Side-chain replacements in a minibinder against a bacterial archease domain-containing protein

A loop histidine, accessible through both its ring and its backbone, marked the site on the target, a bacterial archease domain-containing protein. The site also included several acidic side chains and a nonpolar patch of phenylalanine and valine.

Target sequence: MRTLLPARHTFFDHTGDFGVDIRGDDLDEAVAEVPRAFLDLLTGDADCVAEREERALEVEGVDLLDALVALGNELLFWFEVEGFLVARFEPDEVEPGWIAGQAFGEPFDPERHPIARPLKAVTHHAAACEQDSEGVSVRLIFDL

Starting 68-residue minibinder: SDREILREAFERHNALLREISEAFAGDEETKERLIRRGDEFYALKGELTPEEALDYVEELREEFERNQ

Structure prediction before any mutation:
């Protein structure tokens, strides 16, 4: 059995906001990278969040890209409203319009979890998701 | 509770964005305008009271219905 390499992300400046480009060997790996990128941007030190609790996470959209935008905004809602930070996401289902899986993380603790910048939203503008024979690319824009 | 009300507003908003995307798939200008308003809700939700959040989503739904 062959072990796939983890997905990766890079940030770029997008007119005063931050864009993220994600590359993975398959769709599950690319989707799993979205919460990692979110946390990295939010905290500047994603390793500060422990995987103490597990929560089911489900989002719906009209297609895969819309579901990816919904995923980012759900993570932000969990942080802002429920005070929970996701360190790792294991997808169970990734279909057009549906992303579901298990989120691992812990409650936000201002003494342990630095916040590098406020994040307001993930937007549909300039968002993209493409699959080819070599893997999957996802682009999301984080509004500050 | 406030948390439950905000969750309801958020879920109604997500459903509305899906409805907008489907209803205006052939009218890109209208779709883009309404989706932009929906993205603005995401940016504002941390600053809105629960009542303001529900009102925002209801106003967007009313605008959606007027454009159908």
């Amino acid at each position: 059995m062959r072990t796939l390499l983890p997905a990766r992300h890079t940030f770029f400046d997008h007119t005063g906001d931050f864009g993220v480009d994600i590359r993975g060997d398959d769709l599950d790996e690319a989707v799993a990278e979205v919460p990692r990128a979110f946390l990295d941007l939010l905290t500047g030190d994603a390793d500060c969040v422990a995987e103490r609790e597990e929560r089911a996470l489900e989002v719906e959209g009209v297609d895969l890209l819309d579901a990816l935008v919904a995923l980012g905004n759900e993570l932000l809602f969990w942080f802002e409203v429920e005070g929970f930070l996701v360190a790792r996401f294991e997808p169970d289902e990734v279909e057009p319009g549906w992303i579901a899986g298990q989120a691992f993380g812990e409650p936000f603790d201002p003494e342990r979890h630095p916040i590098a910048r406020p994040l307001k939203a993930v937007t549909h503008h300039a968002a993209a998701c493409e699959q080819d024979s070599e893997g999957v690319s996802v682009r999301l824009i984080f509004d500050l | 509770s406030d948390r439950e009300i905000l969750r309801e507003a958020f879920e109604r908003h997500n459903a509305l964005l899906r409805e907008i995307s489907e209803a205006f798939a052939g009218d890109e200008e209208t779709k883009e305008r309404l989706i932009r308003r929906g993205d603005e809700f995401y940016a504002l939700k941390g600053e809105l009271t629960p009542e303001e959040a529900l009102d925002y989503v209801e106003e967007l739904r009313e605008e959606f219905e007027r454009n159908q």

Nothing was assayed; all structures and effects on binding were predicted by a model. Initially, the binder's first helix ran from target Val81 and Phe77 to Val62, while its second met target Asn73 and His124. Each variant was made from, and compared with, the best design so far, called the template. Below, replaced residues belong to the binder and their contact partners to the target.

Variant 1 changed Leu6 to Arg, Phe10 to His and Ser21 to Arg. Leu6 had touched Phe77; Phe10, Asn73, Glu74 and Phe77; and Ser21, Val62. Predicted affinity increased greatly, and the variant became the template. Arg6 lay against Val81, His10 hydrogen-bonded to Glu74 while retaining Phe77, and Arg21 added His124 contact and salt bridges to Asp63 and Asp66. Together they probably suited the acidic surface better.

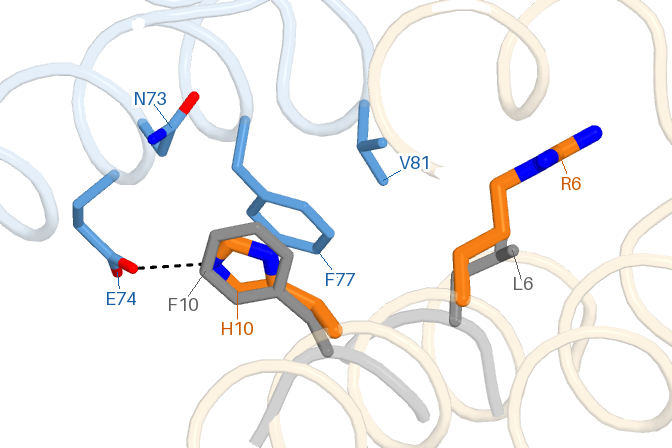
Phe10 to His and Leu6 to Arg (old side chains gray, new orange) near target Asn73, Glu74, Phe77 and Val81 (blue). Here and below, any dashes link polar atoms that lie close in one sampled model; some don't hold up in repeat predictions, and the text doesn't count them.

Variant 2 combined Arg21 to Lys, Ile35 to Thr and Ala43 to Arg. Arg21 had bridged Asp63 and Asp66, Ile35 had contacted His124, and Ala43 had grazed Lys120 and Asp143. It was superior by the score and was carried forward. Lys21 lost Asp63 but hydrogen-bonded to His124, which Thr35 also touched. Arg43 formed a salt bridge with Asp143, plausibly helping to anchor the second helix.

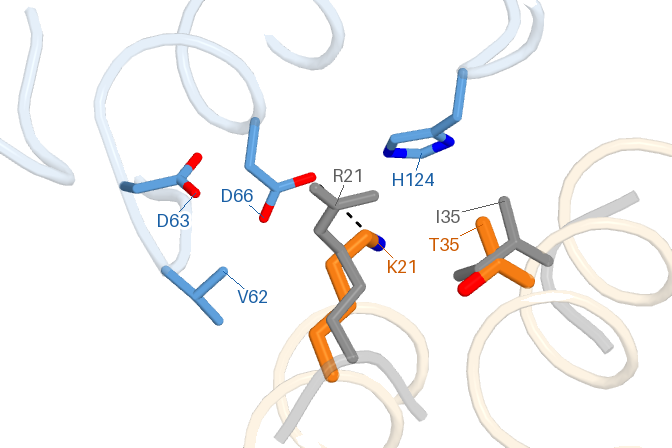
Arg21 to Lys and Ile35 to Thr near target Val62, Asp63, Asp66 and His124.

Variant 3 changed Lys21 to Arg, Tyr42 to His and Lys45 to Ala. Lys21 had engaged Val62, Asp66 and His124; Tyr42, Asn73 and Ala121; and Lys45, Glu80 and the Lys120 backbone. Predicted affinity increased, making this the template. Arg21 kept the Asp66 salt bridge, His42 kept the tyrosine's partners, and binder Arg43 settled against target Lys120. Ala45 made no lasting contact and binder Arg7 lost its bridge to target Glu74, so the contacts did not readily explain the gain.

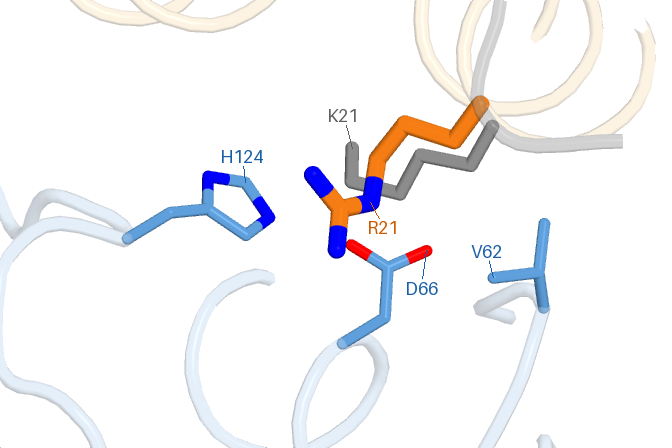
Lys21 to Arg near target Val62, Asp66 and His124.

Variant 4 carried Arg6 to Asn, Asp39 to Leu and Glu47 to Asn. Arg6 had touched Val81, and Glu47 had grazed Lys120. Asp39 had rested against Thr123 and hydrogen-bonded to the backbone and ring of His124. Predicted affinity decreased sharply, and the template was retained. The binder could not be placed reliably, perhaps because a leucine side chain cannot accept hydrogen bonds.

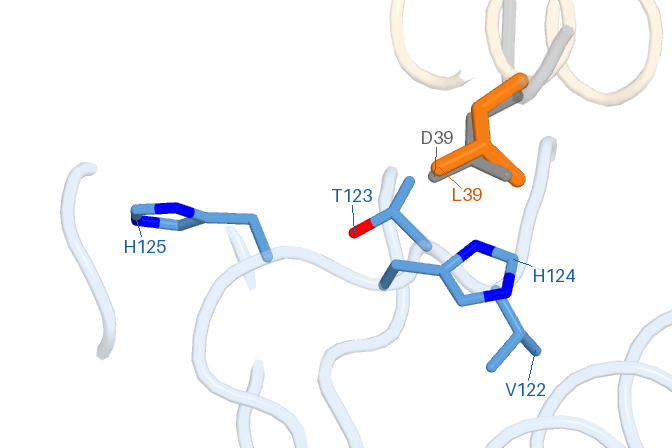
Asp39 to Leu, overlaid on the template's pose, near target Thr123 and His124.

In variant 5, the replacements were Arg7 to Lys, Glu22 to Ile and Asp39 to Ala. Arg7 had touched Phe77 and bridged Glu82, Glu22 had contacted Val62, and Asp39 had held His124. Far inferior by the score, it was discarded. Its binding position was uncertain, with removal of the Asp39 carboxylate again a possible cause.

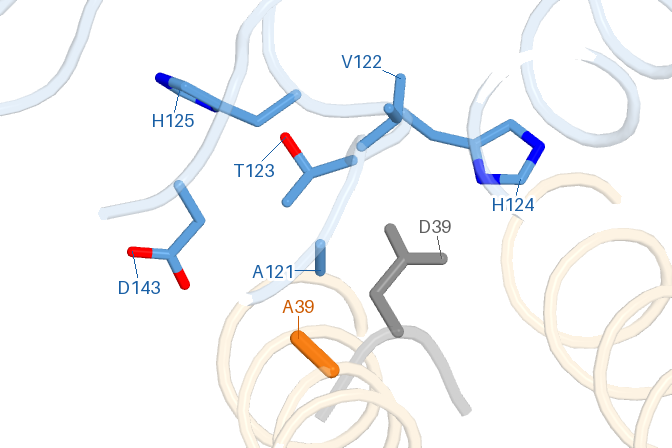
Asp39 to Ala near target Thr123, His124 and His125.

Variant 6 changed Arg3 to His, Leu17 to Ile and Arg18 to Glu. Arg3 and Leu17 had only brushed Val81 and His124, respectively, whereas Arg18 had lain along Glu60, Gly61 and Val62, forming a salt bridge with Glu60. A large decrease in predicted affinity left the template in place. No dependable complex emerged; a negative charge facing Glu60 may have been repelled.

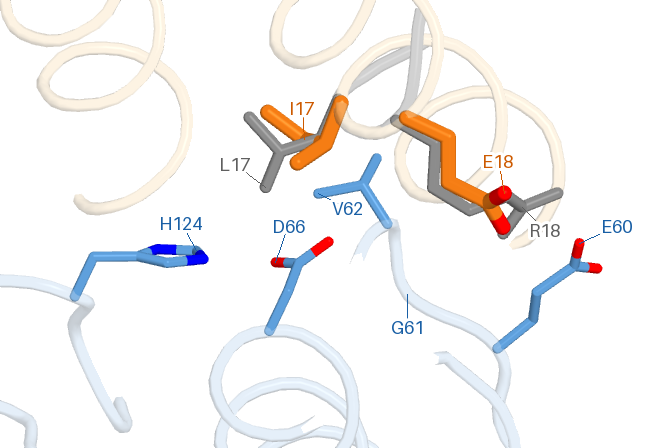
Arg18 to Glu and Leu17 to Ile, overlaid on the template's pose, near target Glu60, Val62 and His124.

Variant 7 introduced Arg3 to Trp, Arg7 to Phe and Leu17 to Thr. Only Arg7 had made substantial contacts, with Phe77 and Glu82. The design was far inferior by the score and was dropped. Its placement was unresolved, and exchanging two positive charges for bulky rings may have suited this partly acidic region poorly.

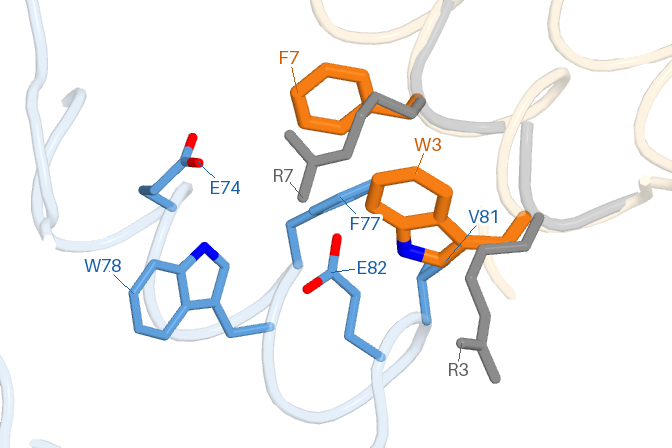
Arg3 to Trp and Arg7 to Phe, overlaid on the template's pose, near target Phe77, Val81 and Glu82.

Variant 8 combined Glu22 to Ala, His42 to Phe and Glu47 to Trp. Glu22 had touched Val62; His42, Asn73 and Ala121; and Glu47, marginally, Lys120. Predicted affinity decreased greatly, so the template stood. Phe42 kept both partners, Ala22 scarcely reached Val62, and Trp47 had no stable contact. These modest differences did not explain so large a loss.

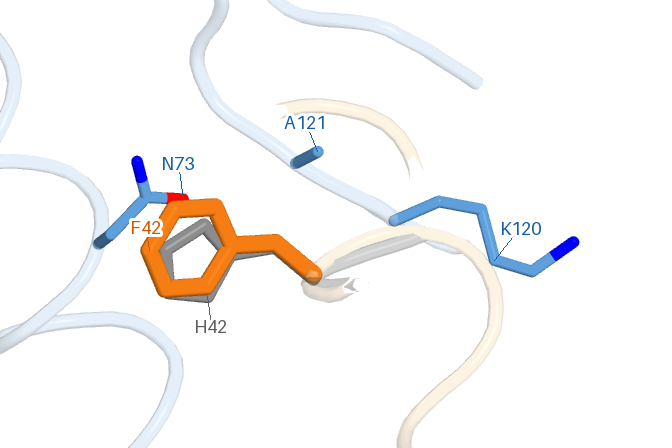
His42 to Phe near target Asn73, Lys120 and Ala121.

Variant 9 changed Leu17 to Met, Arg21 to Leu and Glu22 to Leu. Leu17 had grazed His124, Arg21 had engaged Val62, Asp66 and His124, and Glu22 had touched Val62. Predicted affinity was essentially unchanged, and the template was kept. Both new leucines contacted Val62, and Leu21 also met Asp66. Nonpolar packing may have offset the lost salt bridge.

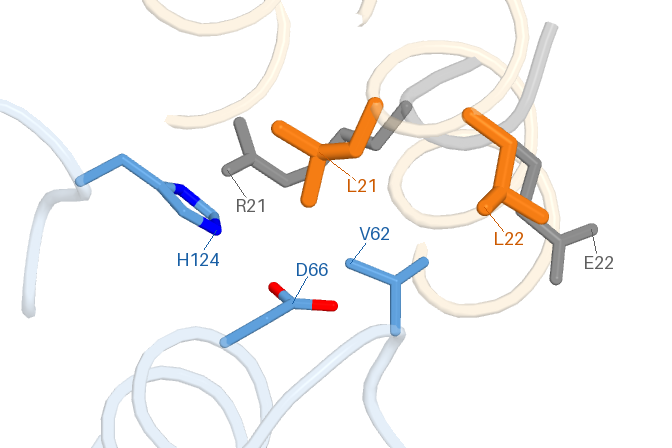
Arg21 to Leu and Glu22 to Leu near target Val62, Asp66 and His124.

Variant 10 carried Arg6 to Phe, Arg18 to Gln and His42 to Phe. Arg6 had contacted Val81, Arg18 had bridged Glu60, and His42 had met Asn73 and Ala121. By the score it was far inferior and was set aside. No reliable binding mode was found, possibly in part because neutral glutamine cannot form a salt bridge.

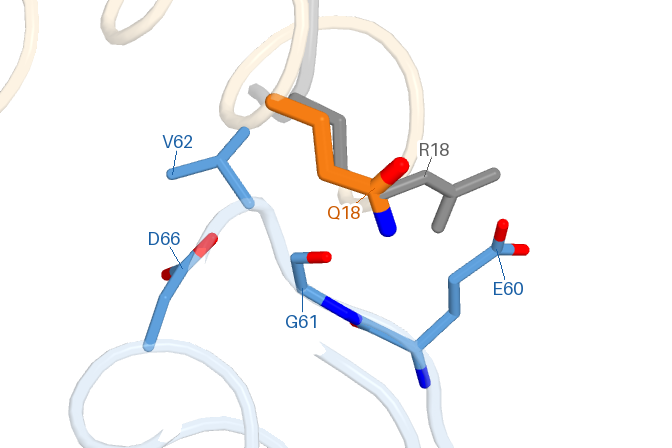
Arg18 to Gln near target Glu60, Gly61 and Val62.

Arg18 to Lys, Asp39 to Gln and Arg43 to Tyr made up variant 11. The old residues had bonded to Glu60, His124 and Asp143, respectively. Predicted affinity decreased steeply, and none was adopted. The binder's position was uncertain. Lysine preserved the charge at position 18, but disturbing these polar contacts together was probably too costly.

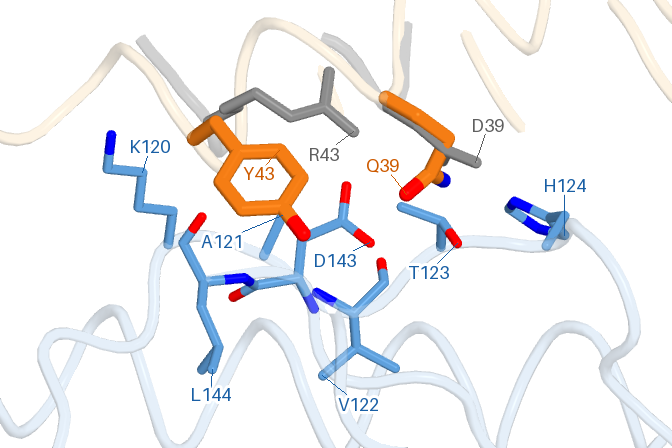
Arg43 to Tyr and Asp39 to Gln, overlaid on the template's pose, near target Lys120, His124 and Asp143.

Variant 12 changed Arg7 to Glu, His42 to Leu and Arg43 to Gly. The arginines had bridged Glu82 and Asp143, and His42 had touched Asn73 and Ala121. It was inferior by the score and was not kept. Leu42 preserved its position's contacts, and Glu7 still touched Phe77 but lay near the like-charged Glu82. That repulsion and the two lost salt bridges probably contributed.

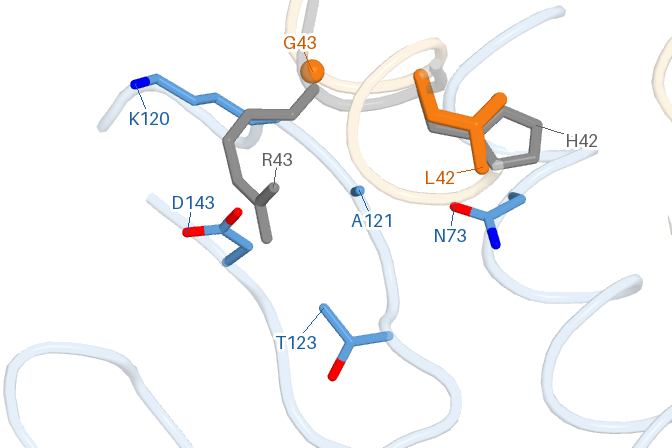
His42 to Leu and Arg43 to Gly near target Asn73, Ala121 and Asp143.

Variant 13 introduced Arg3 to Met, Asn14 to Tyr and Thr35 to Ser. Arg3 had skimmed Val81, Asn14 had grazed Glu74, and Thr35 had rested against His124. Predicted affinity decreased greatly, leaving the template unchanged. With no trustworthy complex, the cause was unclear, although tyrosine may have been too bulky at position 14.

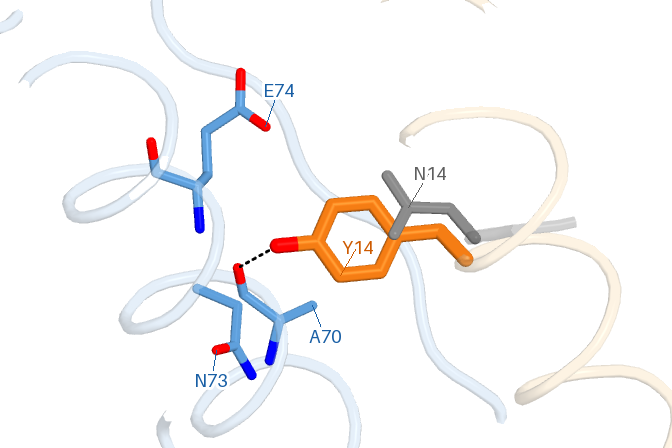
Asn14 to Tyr near target Ala70, Asn73 and Glu74.

Variant 14 combined Thr35 to Leu, His42 to Arg and Tyr56 to Trp. Thr35 had touched His124, and His42 had met Asn73 and Ala121; Tyr56, on the third helix, had no regular partner. A decrease in predicted affinity ruled the variant out. Leu35 retained His124 and Trp56 stayed unengaged, but Arg42 lost Ala121, suggesting a poorer fit for the long side chain.

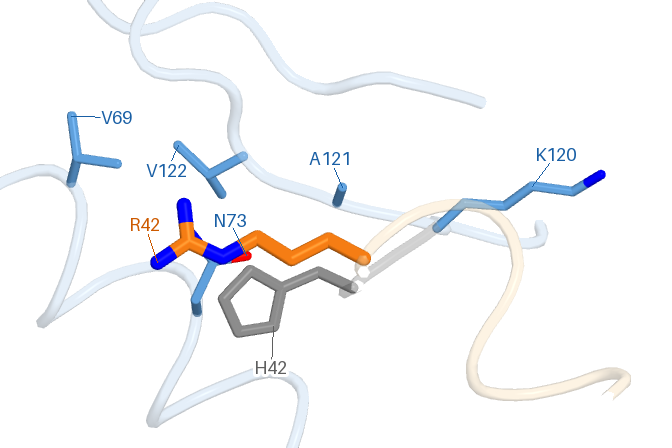
His42 to Arg near target Asn73, Lys120 and Ala121.

Variant 15 changed Arg3 to Met, Arg6 to Tyr and Asp39 to Lys. Both arginines had touched Val81, Arg3 only faintly, and Asp39 had held His124. It proved far inferior by the score and was discarded. No binding position was well defined, plausibly because lysine put a hydrogen-bond donor where an acceptor had been.

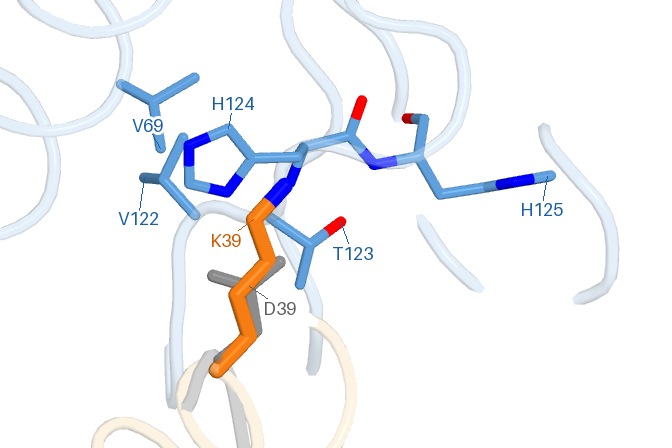
Asp39 to Lys, overlaid on the template's pose, near target Thr123, His124 and His125.

Variant 16 carried Leu17 to Met, Glu22 to Ala and Arg43 to Pro. Leu17 had grazed His124, Glu22 had touched Val62, and Arg43 had engaged Lys120 and Asp143. Predicted affinity decreased sharply, and the template stood. The complex was poorly defined; proline cannot bridge to Asp143 and may also have distorted the second helix.

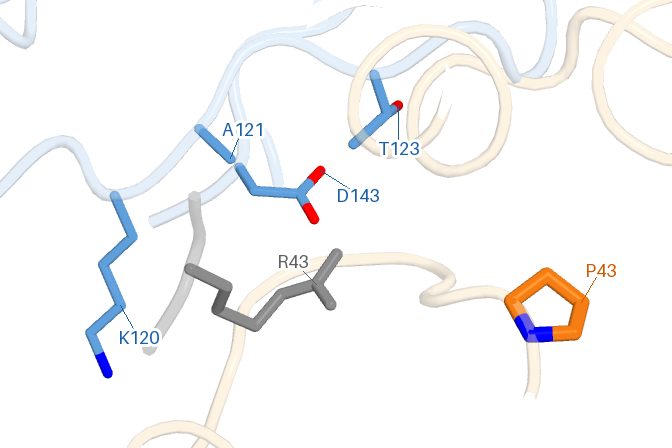
Arg43 to Pro, overlaid on the template's pose, near target Lys120 and Asp143.

Variant 17 changed Asn14 to Asp, Arg21 to Gln and Asp39 to Asn. Asn14 had brushed Glu74, Arg21 had bridged Asp66, and Asp39 had hydrogen-bonded to His124. The result was far inferior by the score and was not adopted. Placement was unreliable, and repulsion from Glu74 or weaker bonding by the neutral amides could have contributed.

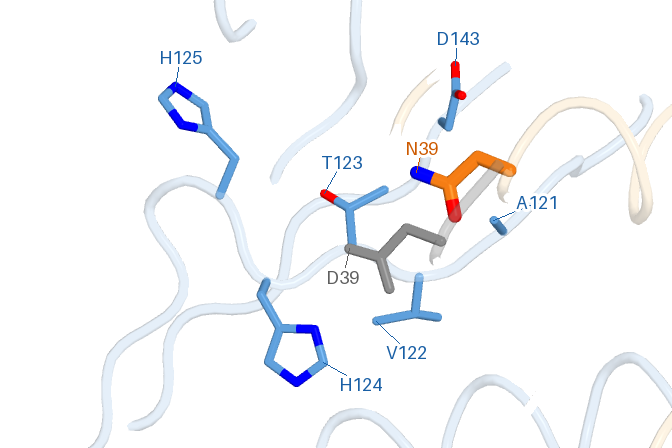
Asp39 to Asn near target Thr123, His124 and His125.

The best design overall was variant 3, which was far superior to the start by the score and had a confidently predicted interface. It carried Leu6 to Arg, Phe10 to His, Ser21 to Arg, Ile35 to Thr, Tyr42 to His, Ala43 to Arg and Lys45 to Ala.

Final sequence: SDREIRREAHERHNALLREIREAFAGDEETKERLTRRGDEFHRLAGELTPEEALDYVEELREEFERNQ

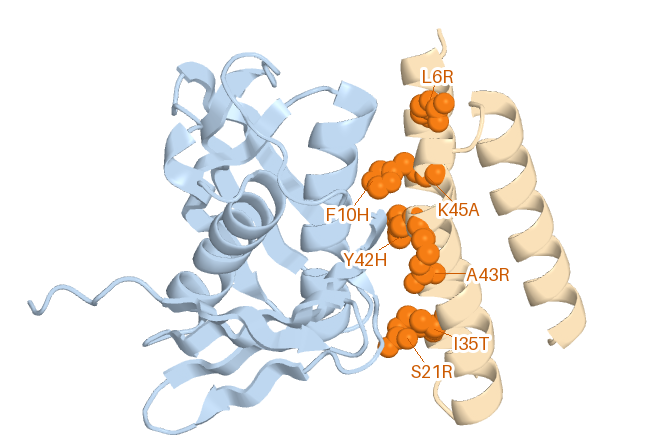
The final complex, with the target pale blue, the binder pale orange and side chains differing from the start as orange spheres.

Because replacements always came in groups, preferences at single positions remained inferences. On the binder's first helix, the predictions favored Arg7, Arg18 and Arg21 opposite target Glu82, Glu60 and Asp66, each also lying against a nonpolar residue, although leucine at 21 was tolerated alongside other nonpolar replacements. They also favored His10, which both hydrogen-bonded to target Glu74 and touched Phe77, and Arg6 against target Val81.

On the second helix, they favored Asp39 accepting hydrogen bonds from target His124, with Thr35 alongside, a compact polar His42 against target Asn73 and Ala121, and Arg43 paired with target Asp143. They argued most consistently against replacing binder Asp39 or Arg18, since every such variant showed a large decrease in predicted affinity, even with similar side chains. More tentatively, they disfavored acidic residues at binder positions 7 and 14, a bulky ring at 14, and glycine or proline at 43.